# Nanobody variants against Eubacterium glutaredoxin 3

Target, glutaredoxin 3 from Eubacterium: MQNRKITLYTWPHCPFCISAKRLLKARGLQYEDYNILGKSAEKEDLIAKTGQTTVPYIFFDDELIGGYSELAALDDSGKLAEIFGK

Starting nanobody, numbered sequentially along the chain: QVQLQESGGGLVQPGGSLRLSCAASGRISSRYSSSWFRQAPGKEREFVAVASTYLDITFYADSVQGRFTVSRDDAKNTVYLQMNSLKPEDTAVYYCAIDEGRDGRYEYDYWGQGTQVTVSA

The predicted pose of the binder on its target:
């Protein structure tokens, strides 16, 4: 059904991470969620690869979308629905 | 420069209640998240609760869900943790932390010194 993979790297208690997951669920989008709290090596690798220092890290397939603000902007503009054929 | 001071800790019997306060001195943005963490001797610091003013989020660790409640009084620049039905495993030093919610950042800008809560039969 969903032709693109959504992957999140999150801290479970981060309000932005919680908001991102709620948005994806509200749009019926499936995602994988990787908890990286306390995993500084993984966080440092993500920073080195992406330049982003904050959670959540949101990927569509291998492409970094950004954090919650970027996801919300895609949703507000209708582009999220277009990308996923909704 | 903001300083946080916790108070309200103490010794309480199992099943009892305490209300912790976290008073902030100095100016804090009207958009912030406040969190509580705790650390028992010999254990890692663990998350307890978070409330965000700008994301309309309240979230609790499973171990305290239904027993603990966060609230705040912006006029007093104070955040509270109401702890009910306390258990011996809630014994820890409790810390408050504040993150001012700057554009996609979730980093604790300020931490308190901690207040001891002891739940003992």
């Amino acid at each position: 059904m969903q032709n693109r993979k959504i992957t999140l790297y999150t801290w479970p208690h981060c309000p932005f991470c919680i908001s991102a997951k709620r948005l994806l669920k509200a749009r019926g989008l499936q995602y994988e969620d990787y908890n990286i709290l306390g995993k500084s090596a993984e966080k440092e690798d993500l920073i080195a690869k992406t330049g982003q220092t904050t959670v959540p890290y949101i990927f569509f397939d291998d492409e970094l979308i950004g954090g919650y603000s970027e996801l919300a902007a895609l949703d507000d503009s209708g582009k999220l629905a277009e990308i996923f054929g909704k | 420069q903001v300083q946080l001071q916790e108070s309200g800790g103490g010794l309480v019997q199992p099943g009892g209640s305490l209300r912790l306060s976290c008073a902030a001195s100095g100016r804090i943005s009207s958009r912030y998240s406040s969190s509580w963490f705790r650390q028992a001797p010999g254990k890692e610091r663990e998350f307890v609760a978070v409330a965000s003013t700008y994301l309309d989020i309240t979230f609790y660790a499973d171990s305290v869900q239904g027993r603990f409640t966060v609230s705040r009084d912006d006029a007093k620049n104070t955040v509270y943790l109401q702890m009910n039905s306390l258990k011996p495993e809630d014994t820890a030093v409790y810390y408050c932390a504040i993150d001012e919610g700057r554009d996609g950042r979730y980093e604790y800008d300020y931490w308190g010194q901690g207040t001891q809560v002891t739940v003992s039969a």

All structures and binding effects here were predicted by computation, not measured.

## V50Q+Y54M

With V50Q+Y54M in CDR2, predicted association was disfavored relative to the baseline, the starting nanobody. Neither design could be placed reliably on the target, so no contact explained the loss.

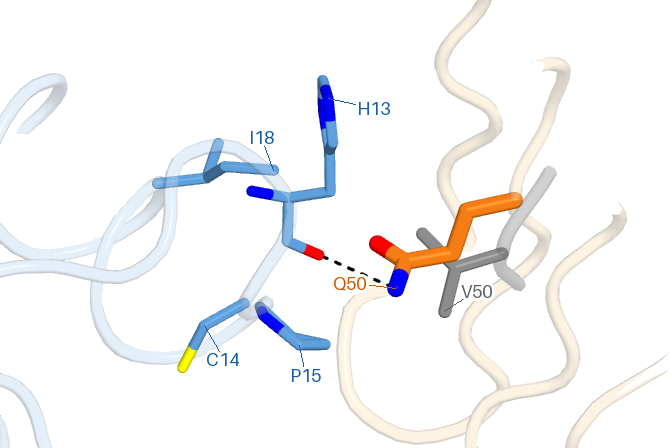
V50Q near target His13, Cys14, Pro15 and Ile18, with the old side chain gray, the new one orange and target residues blue. In every panel, a dashed line is a polar contact in that particular model; the text goes by what most predictions agree on, which may be fewer bonds.

## D56G+E107G

When D56G in CDR2 and E107G in CDR3 were made together, predicted binding went down. Both removed a negative charge and allowed more backbone flexibility, but the binding mode remained unresolved.

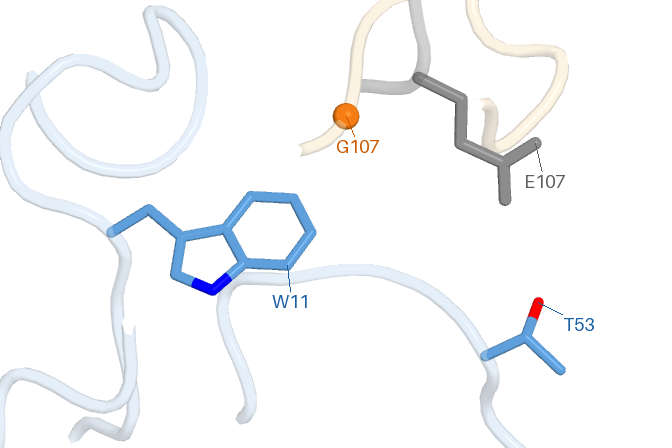
E107G with target Trp11 and Thr53.

## S52M+R105K

Carrying S52M in CDR2 and R105K in CDR3, the modelled complex appeared about as stable as the baseline. This variant did settle into a defined position, with binder Met52 against target Pro15 and Phe16, and binder Lys105 against target Thr54. Those contacts brought no clear advantage, and the pair was not kept.

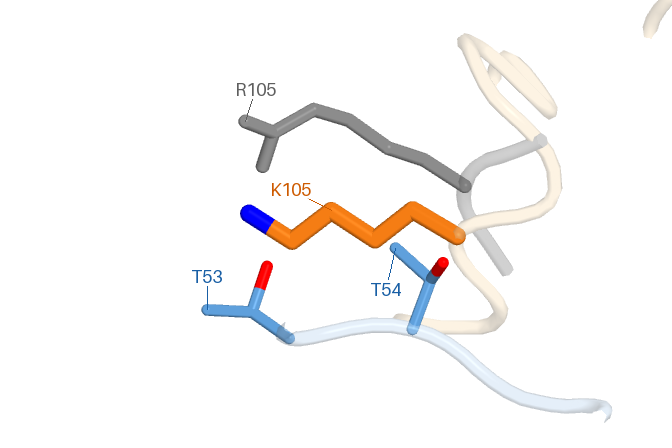
R105K with target Thr53 and Thr54.

## G101M

G101M in CDR3 was evaluated for its effect on binding, and the prediction was roughly neutral. Adding a flexible, nonpolar side chain left the binder's placement uncertain, and glycine stayed.

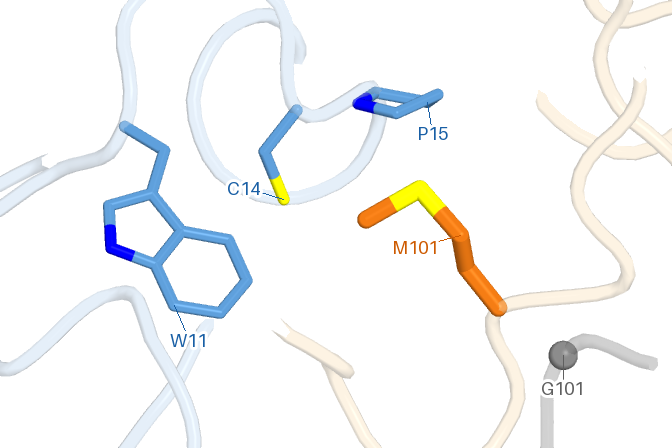
G101M with target Trp11, Cys14 and Pro15.

## I57R

In silico, I57R in CDR2 lowered affinity. A branched hydrophobic side chain became long and positively charged, though neither model was reliable enough to show what it faced.

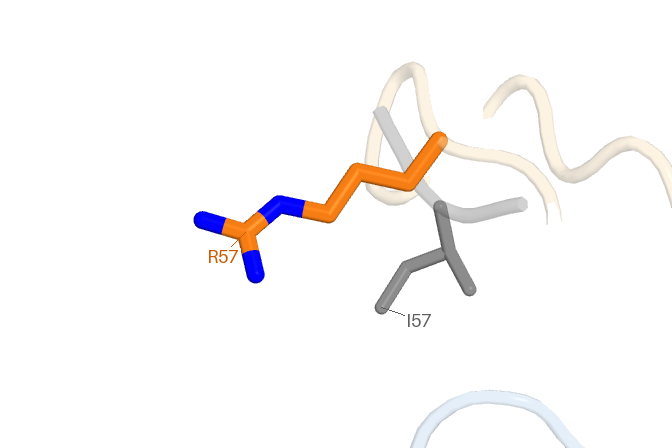
I57R, with the old binder laid onto the new pose and no target residue close enough to draw.

## D56G+G104D

The D56G+G104D variant was predicted to lose affinity. It effectively moved an aspartate from CDR2 to CDR3, without establishing a clear binding mode. Both variants containing D56G had done worse, but each included another replacement.

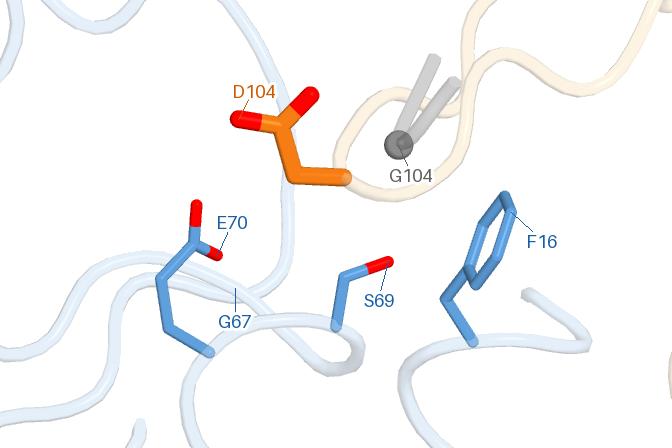
G104D with target Phe16, Gly67, Ser69 and Glu70.

## I57L+Y106F

For the binder carrying I57L in CDR2 and Y106F in CDR3, predicted association was about on par with the baseline. These conservative changes, an isomer swap and the removal of a hydroxyl, left the interface undefined and were not adopted.

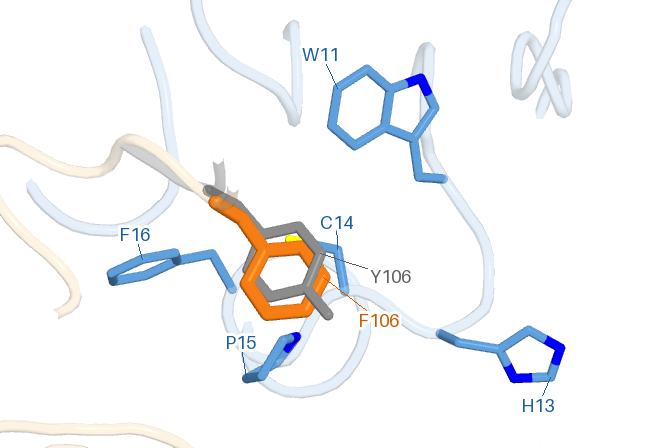
Y106F with target Trp11, His13, Cys14, Pro15 and Phe16.

## S52Y

With S52Y in CDR2, computed binding went down. The aromatic ring added considerable bulk, but without a dependable model of the complex, the loss could not be traced to a clash.

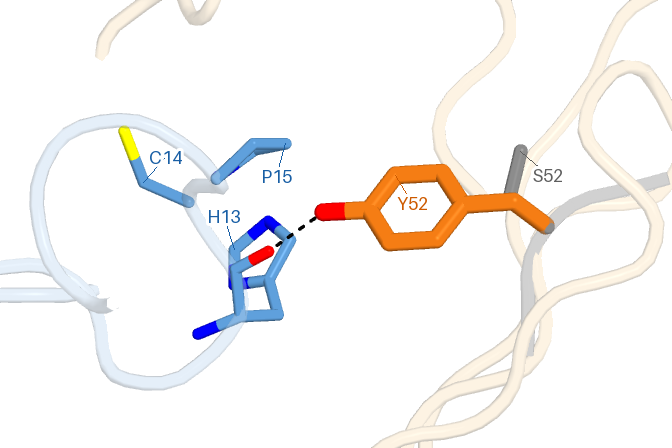
S52Y with target His13, Cys14 and Pro15, the old binder laid onto the new pose.

## V50T+L55D

Carrying V50T+L55D, the modelled complex appeared less stable than the baseline. Both replacements made hydrophobic CDR2 positions polar. Losing nonpolar surface may have mattered, although no trustworthy contacts were available to confirm it.

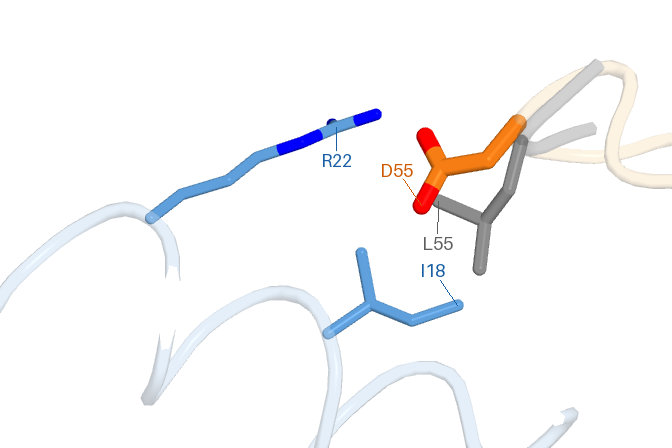
L55D with target Ile18 and Arg22, the old binder laid onto the new pose.

## L55G+F59Y

For L55G+F59Y in CDR2, the binding prediction was unfavorable. The pair removed a leucine side chain and added a hydroxyl to a ring. Placement was again uncertain, and the starting nanobody remained the baseline.

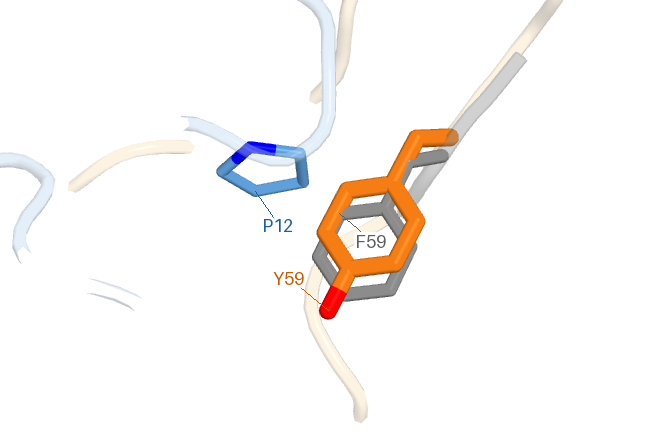
F59Y with target Pro12, the old binder laid onto the new pose.

## T58L

In silico, T58L in CDR2 raised affinity, and this variant became the baseline. The binder now took up a defined position, yet its Leu58 made no persistent contact with the target. The benefit may have been indirect, perhaps through the conformation of CDR2.

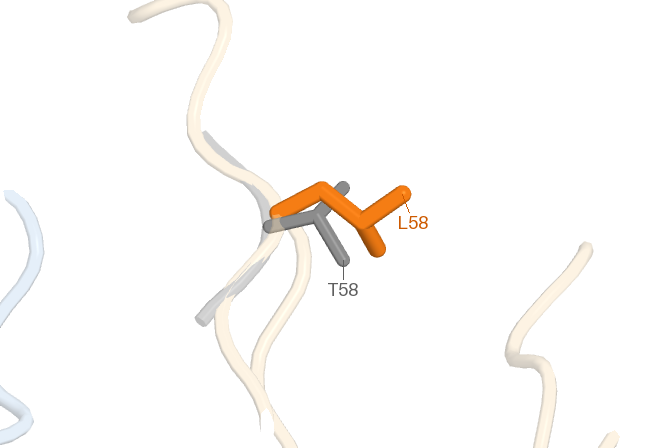
T58L, with no target residue close enough to draw.

## D103R+E107G

The D103R+E107G variant, altered in CDR3, was predicted to lose a great deal of affinity. In the baseline, binder Asp103 made a backbone hydrogen bond to target Ser69, and binder Glu107 rested against target Thr54. The variant had no well-defined binding mode. Reversing one charge and removing another may have unsettled the loop, but their effects could not be separated.

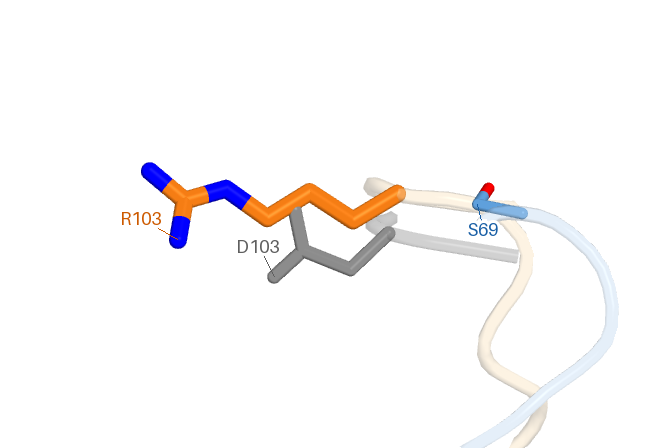
D103R with target Ser69.

## G101W

For the binder carrying G101W in CDR3, predicted association was disfavored relative to the baseline. Binder Gly101 had only grazed target Phe16, and with tryptophan the complex could no longer be modelled reliably. The large indole may not have fitted the loop as it then stood.

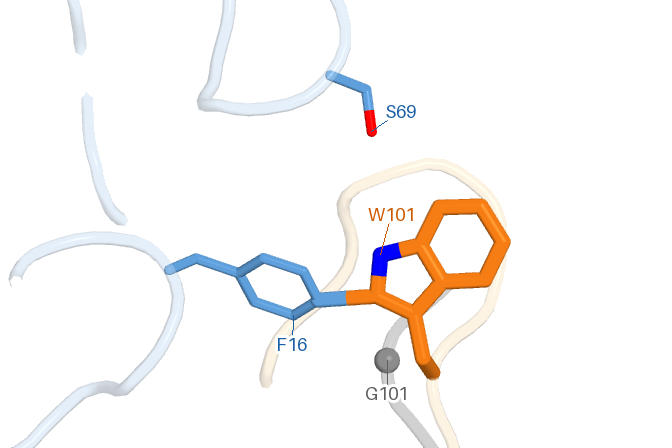
G101W with target Phe16 and Ser69.

## G101W+R105E

When G101W was combined with R105E in CDR3, predicted binding went down. Binder Arg105 had lain against target Gln52 and Thr54, hydrogen-bonding to Gln52 and forming a salt bridge with target Glu70. Glutamate could not keep that salt bridge, and the binder's placement became uncertain. Since G101W alone had also done worse, the charge reversal was not necessarily responsible.

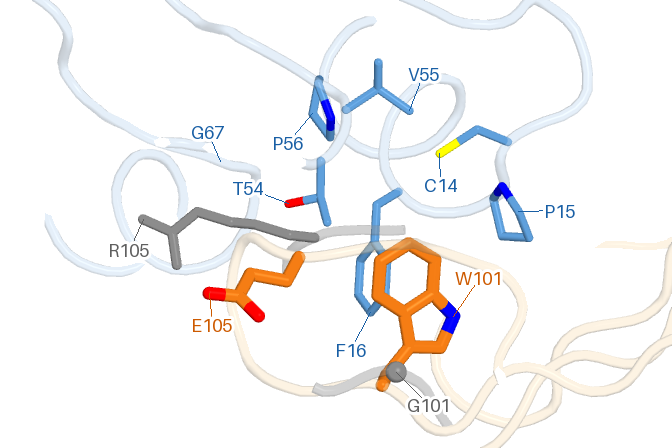
G101W+R105E laid onto the earlier design's pose, with target Cys14, Pro15, Phe16, Thr54, Val55, Pro56 and Gly67.

## G101W+Y106Q

Carrying G101W+Y106Q in CDR3, the modelled complex appeared more stable than the baseline, and both replacements were kept. Binder Tyr106 had covered target Trp11, Cys14, Pro15 and Phe16, with a backbone-to-backbone hydrogen bond to target Val55. The smaller Gln106 retained only the Trp11 contact, while binder Trp101 took over Cys14, Pro15 and Phe16. Given the result for G101W alone, the two large rings had probably competed for one hydrophobic patch, and glutamine made room. Y106Q was not tried by itself.

The binder also shifted. Its framework residues Phe37 and Phe47 reached target Leu37 and Pro12, respectively, and its Leu58 gained a backbone hydrogen bond to target Arg22. In exchange, binder Val50 left target Pro15, binder Phe59 left target His13, and binder Asp103 lost its bond to target Ser69.

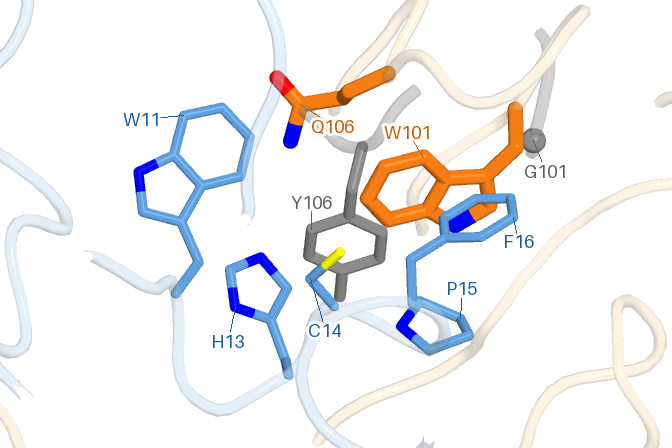
G101W+Y106Q with target Trp11, His13, Cys14, Pro15 and Phe16, the old binder laid onto the new pose.

## I57Y+G104A

For I57Y in CDR2 with G104A in CDR3, the binding prediction was strongly unfavorable. Binder Ile57 had nestled against Pro15 and Ile18 on a target helix, while binder Gly104 had brushed target Phe16 and Thr54. The variant lost its defined placement. Tyrosine may have been too bulky for the helix surface, though a contribution from alanine could not be excluded.

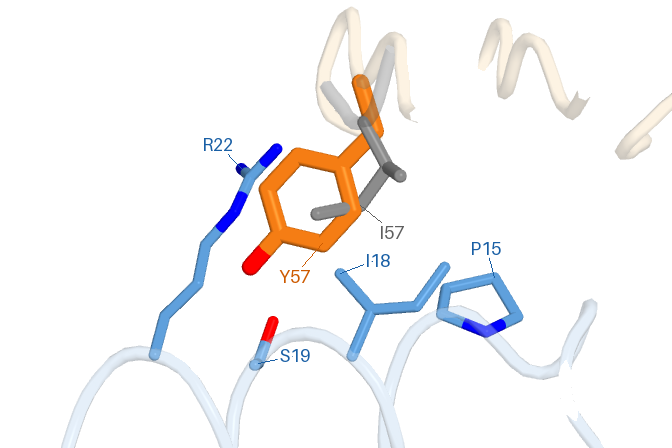
I57Y laid onto the earlier design's pose, with target Pro15, Ile18, Ser19 and Arg22.

## Y54F+R105E

In silico, Y54F in CDR2 with R105E in CDR3 raised affinity, and the pair entered the baseline. Binder Tyr54 had contacted target Phe16, whereas Phe54 reached Pro15 as well, plausibly because a ring without a hydroxyl suited this nonpolar surface. Binder Ser33 in CDR1 also gained contact with target Pro15.

Binder Arg105 had by now lost its salt bridge and only skimmed target Thr54, against which Glu105 sat more fully. That may have made the charge reversal easier to accept than before, but neither replacement could be credited alone.

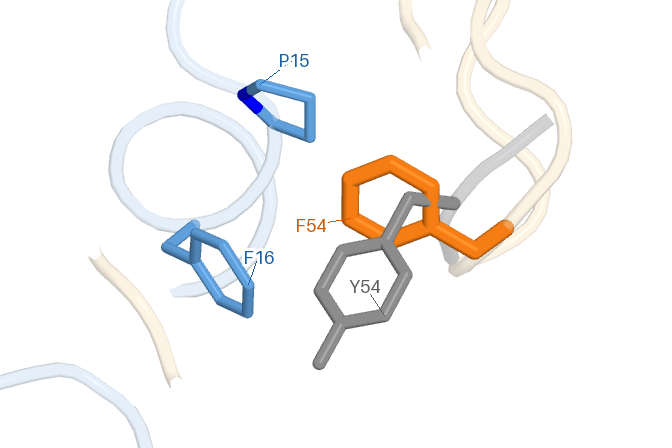
Y54F with target Pro15 and Phe16.

## G104D

The G104D variant was predicted to gain affinity and became the baseline. In CDR3, binder Gly104 had made only glancing contact with target Phe16, Thr54 and Val55. Asp104 lay against Phe16, although binder Trp101 lost a contact with target Trp11. With no salt bridge or hydrogen bond seen, the gain may have come from added contact or a more restrained loop. The earlier loss with G104D had involved both D56G and a different baseline.

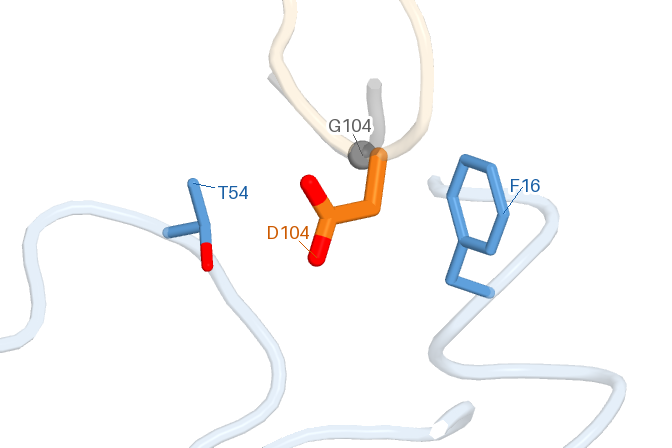
G104D with target Phe16 and Thr54.

## S52T+D99N

For the binder carrying S52T in CDR2 and D99N in CDR3, predicted association was strongly disfavored relative to the baseline. Binder Thr52 met target Pro15 as serine had, and binder Asn99 grazed target His13 as aspartate had. Binder Ser33 lost its contact with target Pro15, but the contacts did little to explain so large a drop. Neither replacement was kept.

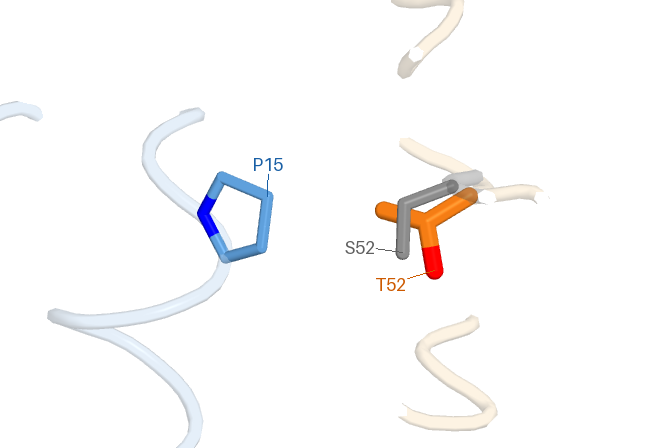
S52T with target Pro15.

## The resulting design

The best design carried Y54F+T58L+G101W+G104D+R105E+Y106Q. It was predicted to bind far better than the starting nanobody, with a confidently modelled interface.

Final nanobody: QVQLQESGGGLVQPGGSLRLSCAASGRISSRYSSSWFRQAPGKEREFVAVASTFLDILFYADSVQGRFTVSRDDAKNTVYLQMNSLKPEDTAVYYCAIDEWRDDEQEYDYWGQGTQVTVSA

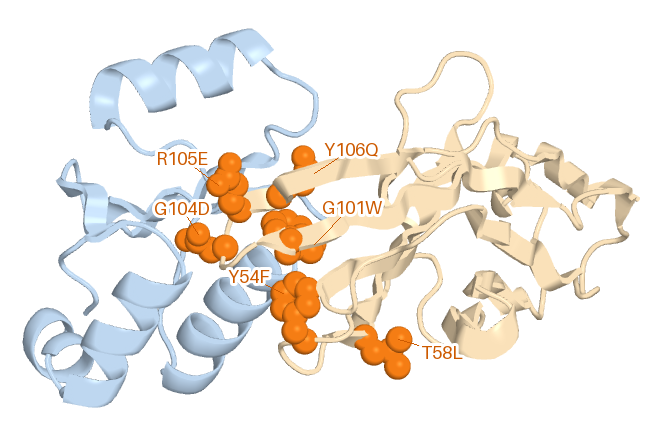
The whole final complex, with the target pale blue, the binder pale orange and side chains that differ from the start as orange spheres.

## What the target wanted from a binder

The predictions favored mostly nonpolar coverage of target Pro15 and Phe16. Binder Phe54, Leu55 and Trp101 contacted both, with Trp101 also reaching target Cys14. The small binder residues Ser33 and Ser52 met target Pro15, and binder Asp104 met target Phe16. Along the helix, hydrophobic binder Ile57 and Phe59 covered target Ile18, while binder Leu58 made a backbone hydrogen bond to target Arg22.

The target's loops drew in the framework aromatics Phe37 and Phe47 at target Pro12 and His13, joined by binder Val50 at His13. Polar side chains were accommodated nearby, with binder Gln106 against target Trp11 and binder Glu105 against target Thr54.

The models favored tryptophan at binder position 101 when paired with the smaller glutamine at 106, and argued against combining it with Tyr106. They also disfavored tyrosine at 52 and arginine at 57 in the starting binder. Paired replacements gave less specific warnings against making 50 and 55 polar, enlarging 57, removing the acids at 103 and 107, or making even the conservative S52T+D99N change.